The target is an HTH marR-type domain-containing protein.

Target sequence: MVQHEHELDLRLFRVWMKAYQALFTNIQTDIERYDIGFENFQILELLYSKGPHPVQKISDILSIPSGSMTYVVNKLEKQELVKRQCAPSDKRVFHVLLTEKGKQLFDDIFPKHTDVISQNLSFIEKEEKEQLIELLKKIGLGAEQLHEKGKQDDSQL

Starting antibody Fv, numbered sequentially along each chain: VH: QVQLVQSGAEVKKPGSSVKVSCKASGYTFTDYADSWVRQAPGQGLEYLGIILPNFNLRNYNEKFKGRVTITADKSTSTAYMELSSLRSEDTAVYYCARAELDEDTFRLSIYVWGQGTMVTVSS VL: DVVMTQSPLSLPVTLGQPASISCRSSQSPSRSNGSSNLYWFQQRPGQSPRRLIYKVSNRASGVPDRFSGSGSGTDFTLKISRVEAEDVGVYYCMQNQFLQMTFGQGTKLEIK

In silico complex, binder last:
């Protein structure tokens, strides 16, 4: 039975991908209701939930190429939803933060959005959520480790 | 806020082993990593290894693999580093250092160091 | 086998003057999301190291704003805009890769 080799790993990966796709479809459908675009929503939500960030940090967190960050931030700034400000700790670093208009927009939509997230996660218990977070951290750390090793091996060729 | 308190200085003979403890105070260990670094007199910092107790993961510097063992006791928020087959060149201050896992990048960042434990290996 | 090379290894500075320390890695930092995992630590005489800068340019809590970090690729810099007497010590860069930490040799900063 050839399929018994690695069958559990393949099943885990496939089920995980399908669960993510189902969840993301519902999240994306909700985001589209607010008519601000998915990428813009991600940036605004990050700033709303976690406050001001350097542009490079936003790029890192959201996996938006650093080359396009200027364009995206400029667009949001033209819409008066964000602004740039010098960091208190280093005047050569600019933070991006919400304007009052941006904050008011998200005061309205964020509770609705978090309700959608909570509904989609309501089928598992608190303890199960905590265990899943720990397992996902382990998977993420391991994947980063393998990526770094592969990069070293390539550079040695 | 978080402090790492290490066990006291040790004097050891060549060929023996030493076990250094590192206890966190101020906050309970959560998503932490405990790493170990040594510094020989007049020398720079040298990495020994790391443990992530909540993930049951360990990694050692290949230079010390086979001689170094890092363990942790989550119930007491204490980590241990044991170095075996001691030689005179193992004379150093041994530091523990706590790192946290960034959930957005899955990378570790050292943010606090213990006070150091002097280990002297002499005949 | 990442090697971190610091320059200079000895840095005598007049009080109130700027100081600059270079750190170069033998391999480009790997970034799954475009960030660099480069750190700077300060070790004052007789003390444990303490964190100054994390992820290239972020100043740790309680670190004066005269300290700044910068760089990209394989080349990174720690700057002190105006050296004070309390800045005496050894400065280390560090890169974290695969749960492996690699330190530079250290740069000893002294007042002339």
């Amino acid at each position: 039975m050839v399929q018994h080799e690695h069958e559990l790993d393949l099943r885990l990966f496939r089920v995980w991908m399908k669960a993510y796709q189902a969840l993301f479809t519902n999240i994306q459908t909700d985001i589209e209701r607010y008519d601000i675009g998915f990428e813009n929503f991600q940036i605004l939500e990050l700033l709303y939930s976690k406050g001001p960030h350097p542009v490079q940090k936003i790029s890192d967190i959201l996996s938006i190429p650093s080359g396009s960050m200027t364009y995206v931030v400029n667009k949001l700034e033209k819409q008066e939803l964000v602004k740039r400000q010098c960091a208190p700790s280093d005047k050569r670093v600019f933070h991006v933060l919400l304007t009052e208009k941006g904050k008011q927009l998200f005061d309205d939509i964020f509770p609705k959005h978090t309700d959608v997230i909570s509904q989609n996660l309501s089928f598992i218990e608190k303890e199960e959520k905590e265990q899943l977070i720990e397992l996902l951290k382990k998977i993420g750390l391991g994947a980063e480790q393998l990526h770094e090793k592969g990069k070293q091996d390539d550079s040695q060729l | 806020q978080v402090q790492l308190v290490q066990s006291g200085a040790e004097v050891k003979k060549p060929g023996s082993s030493v076990k250094v403890s590192c206890k966190a105070s101020g906050y309970t260990f959560t998503d932490y990593a405990d790493s170990w670094v040594r510094q020989a007199p007049g020398q720079g910092l040298e990495y020994l290894g790391i443990i992530l107790p909540n993930f049951n993961l360990r990694n050692y510097n290949e230079k010390f693999k086979g001689r170094v063992t890092i363990t942790a006791d989550k119930s007491t928020s204490t980590a241990y580093m044991e170095l075996s087959s001691l030689r005179s060149e193992d004379t150093a201050v041994y530091y523990c250092a706590r790192a946290e896992l960034d959930e957005d990048t899955f990378r570790l960042s050292i943010y606090v160091w213990g006070q150091g434990t002097m280990v002297t290996v002499s005949s | 086998d990442v090697v971190m090379t610091q320059s200079p290894l000895s840095l005598p500075v007049t009080l109130g003057q700027p100081a600059s320390i270079s750190c170069r890695s033998s391999q480009s930092p790997s970034r799954s999301n475009g960030s660099s995992n480069l750190y700077w630590f300060q070790q004052r005489p007789g003390q444990s190291p303490r964190r100054l800068i994390y992820k290239v340019s972020n100043r740790a809590s309680g670190v004066p704003d005269r300290f700044s970090g910068s760089g990209s690729g394989t080349d990174f810099t720690l700057k002190i805009s105006r050296v004070e007497a309390e800045d005496v010590g050894v400065y280390y860069c560090m890169q974290n890769q695969f749960l492996q930490m690699t330190f530079g040799q250290g740069t000893k900063l002294e007042i002339k």

All structures and binding effects described here are computed predictions, not measurements.

## Candidate 1

Per the model, heavy L101F/E103D moves binding downward relative to the starting design, which is the first running best. Both mutations lie in CDR-H3, where one adds an aromatic ring and the other shortens an acidic side chain. Neither design is placed reliably on the target, so contacts cannot explain the loss.

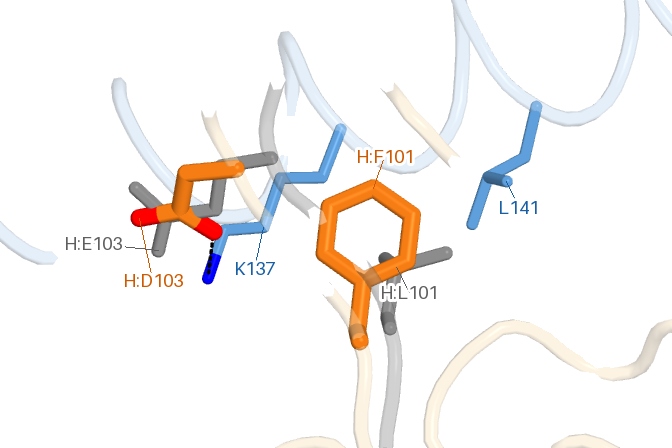
Heavy L101F/E103D near target K137 and L141, with old side chains in gray, new ones in orange and target residues in blue. Throughout, dashed lines are the polar contacts of just the one model drawn; the discussion ignores those that don't recur across predictions.

## Candidate 2

The binder bearing heavy L101Y and light F98Y is predicted to underperform the running best. Tyrosine adds bulk in CDR-H3 and a hydroxyl to an existing ring in CDR-L3. The binding geometry remains uncertain, and neither mutation can be singled out.

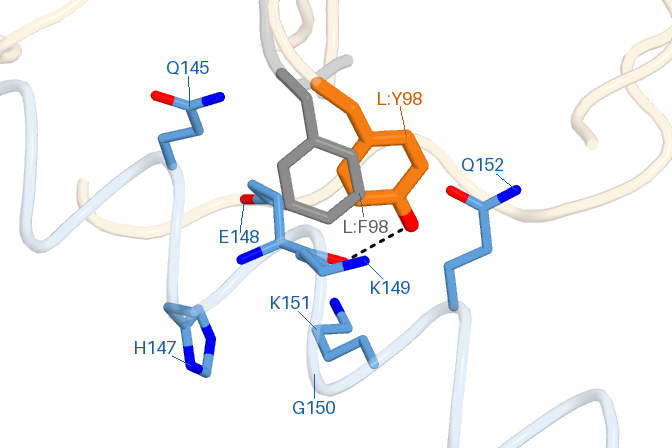
Light F98Y beside the target stretch from Q145 to Q152.

## Candidate 3

With heavy F106S, the binder is expected to hold the target less strongly. Serine removes a large hydrophobic surface from CDR-H3. That might cost packing, but there is no dependable pose before or after to check against.

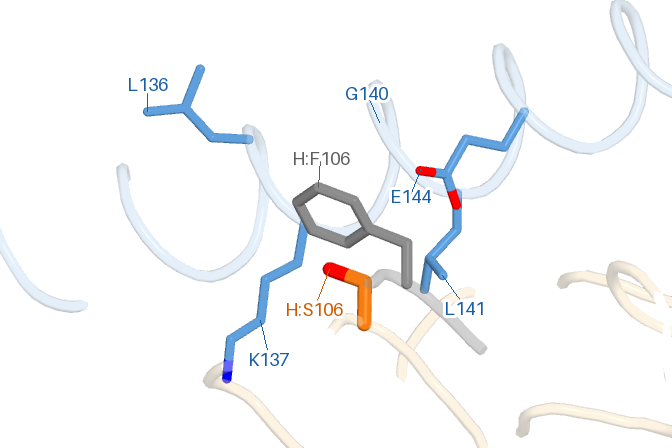
Heavy F106S with target K137, G140, L141 and E144.

## Candidate 4

When heavy T105V and light S30L are introduced, predicted binding weakens. Each trades a hydroxyl-bearing side chain for a hydrocarbon, in CDR-H3 and CDR-L1 respectively. With the complex unresolved, it is unclear whether any hydrogen bond is lost.

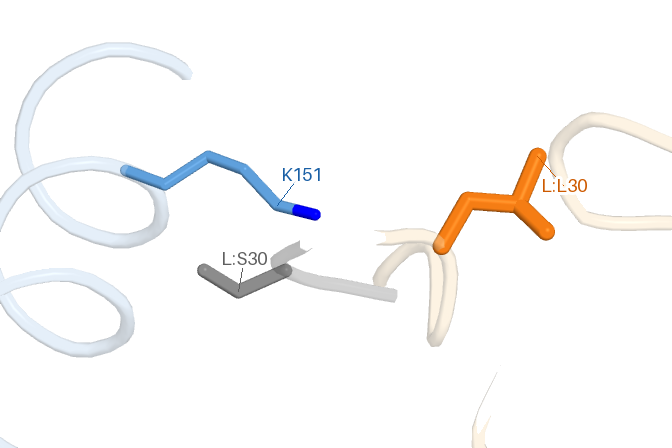
Light S30L near target K151, with the old binder laid onto the new pose.

## Candidate 5

With heavy L101Y and light S35H in place, the model has the target engaged worse than by the running best. The CDR-H3 tyrosine now accompanies a histidine in CDR-L1. Both candidates containing it lose ground, which casts suspicion on it, although neither tests it alone or yields trustworthy contacts.

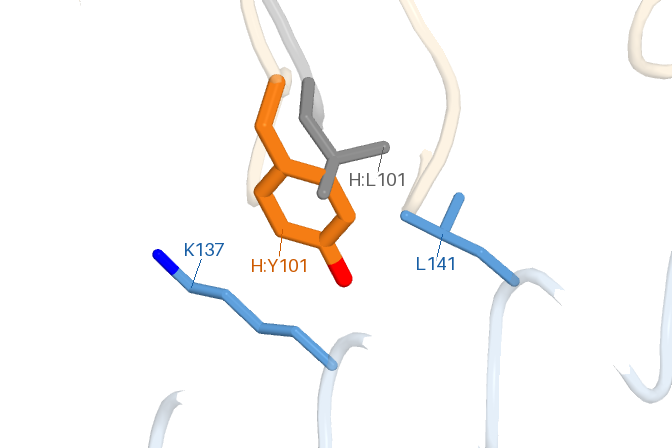
Heavy L101Y with target K137 and L141.

## Candidate 6

The heavy N54R mutation seems to hurt predicted binding. It replaces a short, neutral amide in CDR-H2 with a long, positive side chain. The binder's placement stays uncertain, so the cause is unknown.

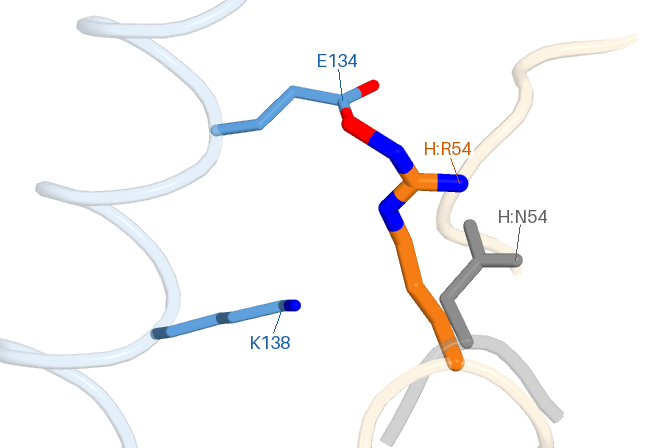
Heavy N54R near target E134 and K138, with the old binder laid onto the new pose.

## Candidate 7

Computed binding moves downward after heavy T105R and light F98K. These add positive charge to CDR-H3 and CDR-L3 and remove an aromatic ring, but no reliable structure shows which matters. The starting design remains the running best.

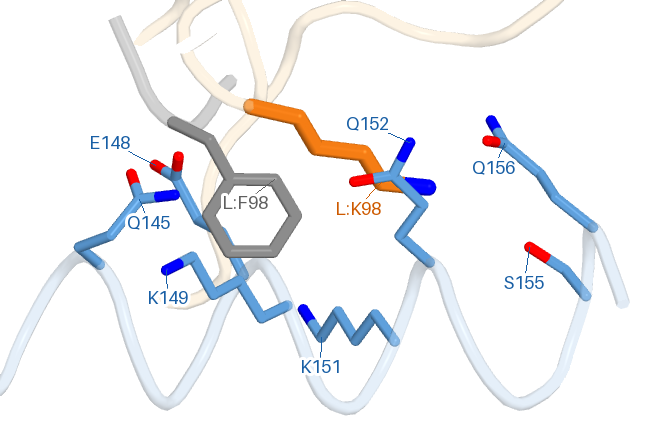
Light F98K with target Q145, E148, K151 and Q152.

## Candidate 8

The binder bearing heavy N56G and light N33W is predicted to outperform the running best by a wide margin. A well-defined pose appears, in which light W33 in CDR-L1 rests against target S59, D60 and S63. Tryptophan's broad ring can cover much more surface than asparagine, even on a polar patch.

Heavy G56 in CDR-H2 makes no lasting target contact, though glycine may let its loop bend more easily. This comparison cannot divide the credit, and both mutations are carried forward.

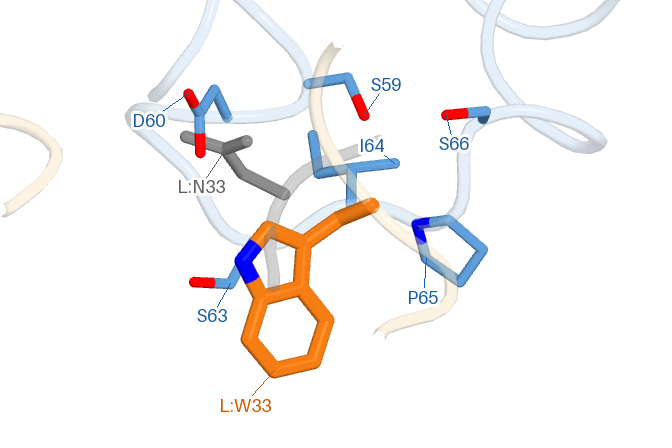
Light N33W with target S59, D60 and S63, the old binder laid onto the new pose.

## Candidate 9

If the binder receives heavy F106Y, it is expected to bind far less strongly. In the running best, this CDR-H3 phenylalanine lies against target K137, G140 and L141. With tyrosine, the pose becomes unreliable. The only addition is a hydroxyl, which suggests a snug site with no room or hydrogen-bond partner for it.

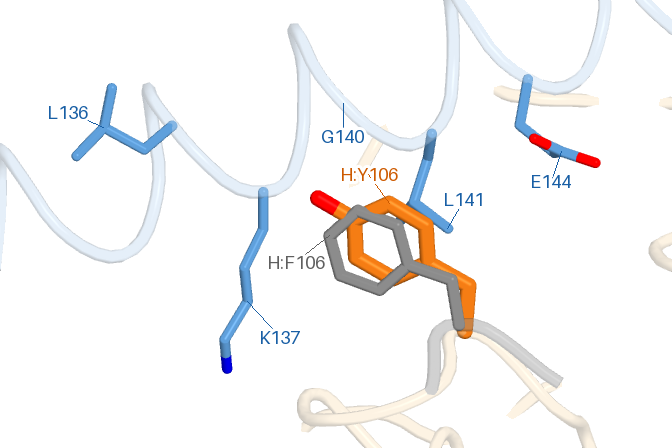
Heavy F106Y with target K137, G140, L141 and E144.

## Candidate 10

When heavy N59H is introduced, predicted binding improves. The old CDR-H2 asparagine only grazes target Q145 and K149, and the histidine is similarly peripheral, brushing Q145 and Q152.

More happens around target E148, which gains packing from light F98 and hydrogen bonds from the backbones of light F98 and L99, while losing its bond to light S30. The benefit may therefore be indirect, through a reseating of CDR-L3. Heavy H59 joins the running best.

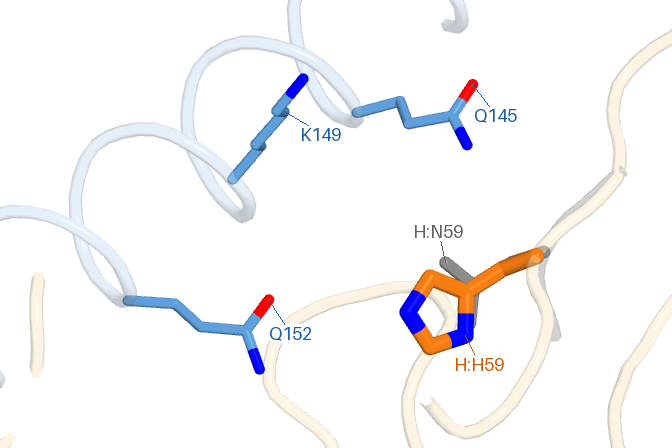
Heavy N59H with target Q145, K149 and Q152.

## Candidate 11

With heavy D31S in place, modelled engagement of the target is far worse. The CDR-H1 aspartate forms a salt bridge with target K137 but also sits near the like-charged target E134. Serine removes that repulsion and keeps only a hydrogen bond to K137.

Packing also disappears between heavy L57 and target G142, heavy T105 and target I61, and heavy F106 and target E144. The salt bridge appears to be worth more than the nearby repulsion costs.

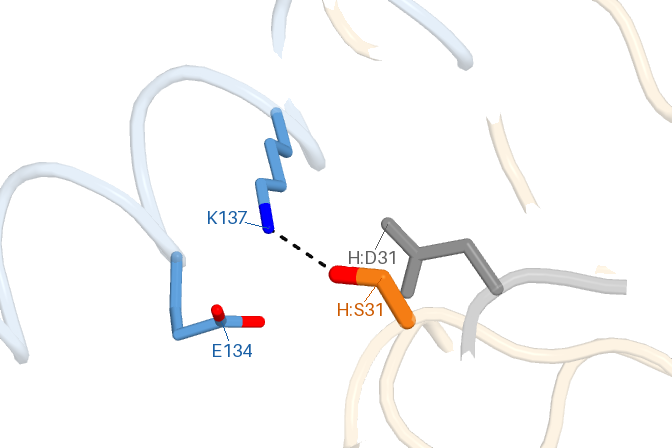
Heavy D31S with target E134 and K137.

## Candidate 12

Combining heavy E103R with light N58T seems to hurt predicted binding severely. Heavy E103 in CDR-H3 also forms a salt bridge with target K137, whereas light N58 in CDR-L2 hardly reaches target V93. Setting a positive charge opposite the lysine is the likelier cause, but the mutations are not separated and the variant cannot be placed with confidence.

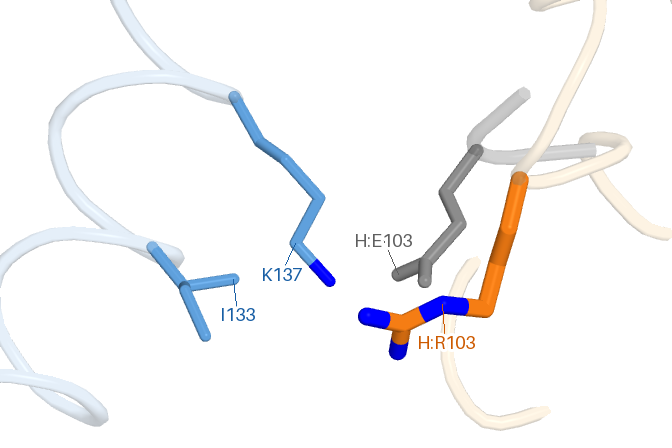
Heavy E103R near target I133 and K137, with the variant laid onto the earlier design's pose.

## Candidate 13

Per the model, light W33N moves binding sharply downward. Tryptophan covers target D60 and S63, while the restored asparagine merely skims D60, and the pose shifts. Heavy L57 leaves target G142, the heavy R58 backbone releases target Q145, and heavy D102 loses its salt bridge to target K57.

New contacts from heavy D31 and L101 to target K137, and from the heavy N54 backbone to target K138, do not compensate. Because heavy G56 is still present, this reversal isolates the tryptophan, which seems to hold the wider interface in position.

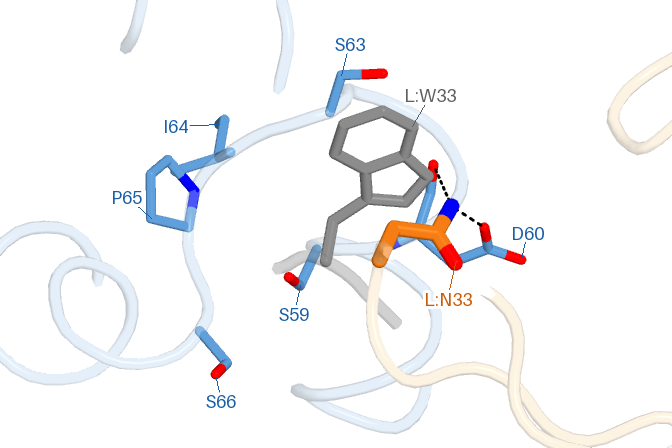
Light W33N with target S59, D60, S63 and S66.

## Candidate 14

The binder bearing heavy F55M and light F98N is predicted to fall far short of the running best. Heavy F55 in CDR-H2 presses against target K137, K138 and L141, while light F98 in CDR-L3 spans target L141, E144, Q145 and E148.

Flat rings suit this leucine and the hydrocarbon stems of its polar neighbours. Flexible methionine and small, polar asparagine probably cover them poorly, though the variant has no dependable pose and either mutation could dominate.

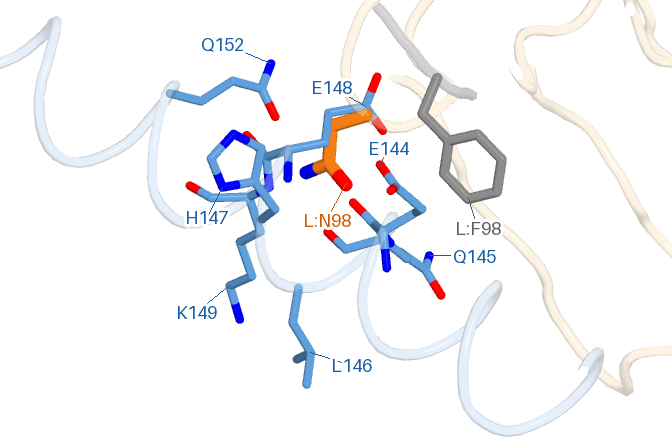
Light F98N near target E144, Q145 and E148, with the variant laid onto the earlier design's pose.

## Candidate 15

Given heavy L57Y/R107Y, the binder is expected to bind much less strongly. Heavy L57 in CDR-H2 nestles against target L141 and G142, and heavy R107 in CDR-H3 both packs against target D60 and forms a salt bridge with it. Tyrosine may be too bulky at the first site and lacks the charge for the second. The new pose is too uncertain to tell these explanations apart.

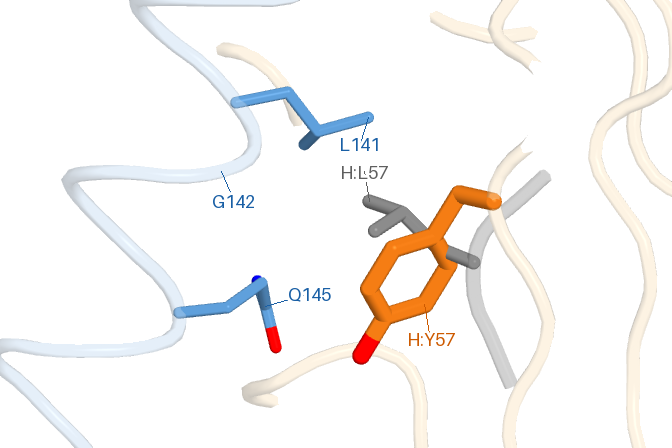
Heavy L57Y with target L141, G142 and Q145.

## Candidate 16

When heavy R58T and light Q97R are introduced, computed binding weakens greatly. In CDR-H2, threonine preserves the backbone hydrogen bond to target Q145. In CDR-L3, arginine turns a faint contact with target E148 into a salt bridge, but also approaches the positive target K151.

Light Q27 and S30 lose their packing against K151, as does heavy L57 against target G142. Repulsion may outweigh the new salt bridge, although the heavy mutation could also contribute.

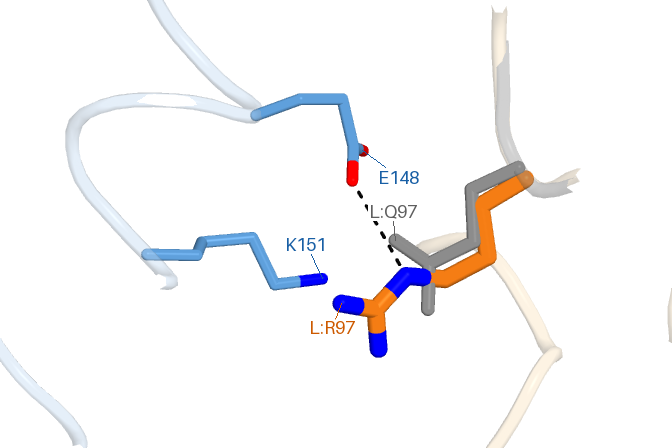
Light Q97R with target E148 and K151.

## Candidate 17

With heavy L101I and light N96M in place, the target is predicted to be engaged better than by the running best. Isoleucine in CDR-H3 keeps leucine's contact with target L141, and light position 96 in CDR-L3 has no persistent target contact before or after. The backbones of light F98, L99 and Q100 lose their hydrogen bonds to target E148.

These contacts do not explain the gain, which might come from better packing within the binder. Both mutations are kept.

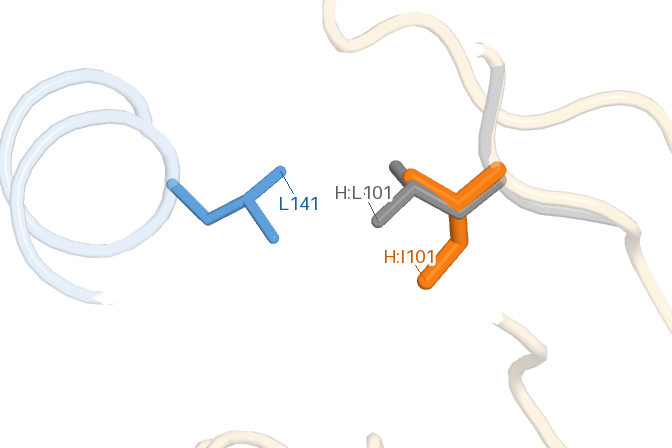
Heavy L101I with target L141.

## The best design

The overall best is candidate 17, which carries heavy N56G/N59H/L101I and light N33W/N96M. It is predicted to bind far better than the start, with a confidently modelled interface.

Final sequence: VH: QVQLVQSGAEVKKPGSSVKVSCKASGYTFTDYADSWVRQAPGQGLEYLGIILPNFGLRHYNEKFKGRVTITADKSTSTAYMELSSLRSEDTAVYYCARAEIDEDTFRLSIYVWGQGTMVTVSS VL: DVVMTQSPLSLPVTLGQPASISCRSSQSPSRSWGSSNLYWFQQRPGQSPRRLIYKVSNRASGVPDRFSGSGSGTDFTLKISRVEAEDVGVYYCMQMQFLQMTFGQGTKLEIK

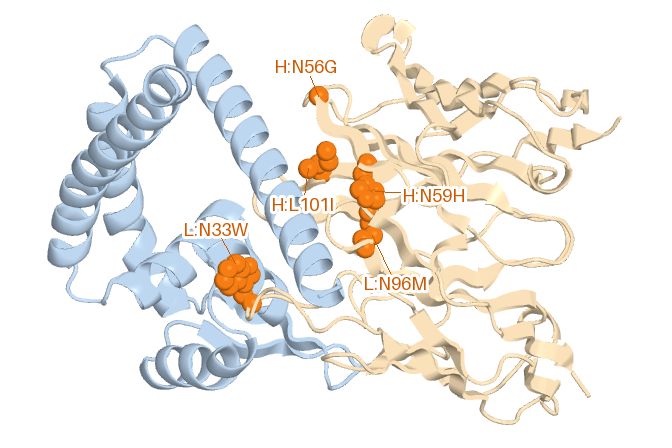
The whole final complex, with the target in pale blue, the binder in pale orange and side chains that differ from the start as orange spheres.

## What this target wants

The predictions favor hydrophobic cover around target L141, supplied by phenylalanines at heavy 55, heavy 106 and light 98, and by aliphatic side chains at heavy 57 and 101. They also favor tryptophan at light 33, against target D60 and S63, and histidine at heavy 59, on the interface's edge.

Around this packing, the preferred design matches charges. Acidic heavy D31 and E103 meet target K137, while heavy D102 and D104 meet target K57 and K50. Basic heavy R107 and light R31 pair with target D60 and E144.

The clearest things to avoid are adding a hydroxyl to heavy F106, neutralizing heavy D31 and shrinking light W33. Paired mutations argue more tentatively against aromatics at heavy 57, 101 and 107, positive charge at heavy 103 or light 97, and removing the rings at heavy 55 and light 98.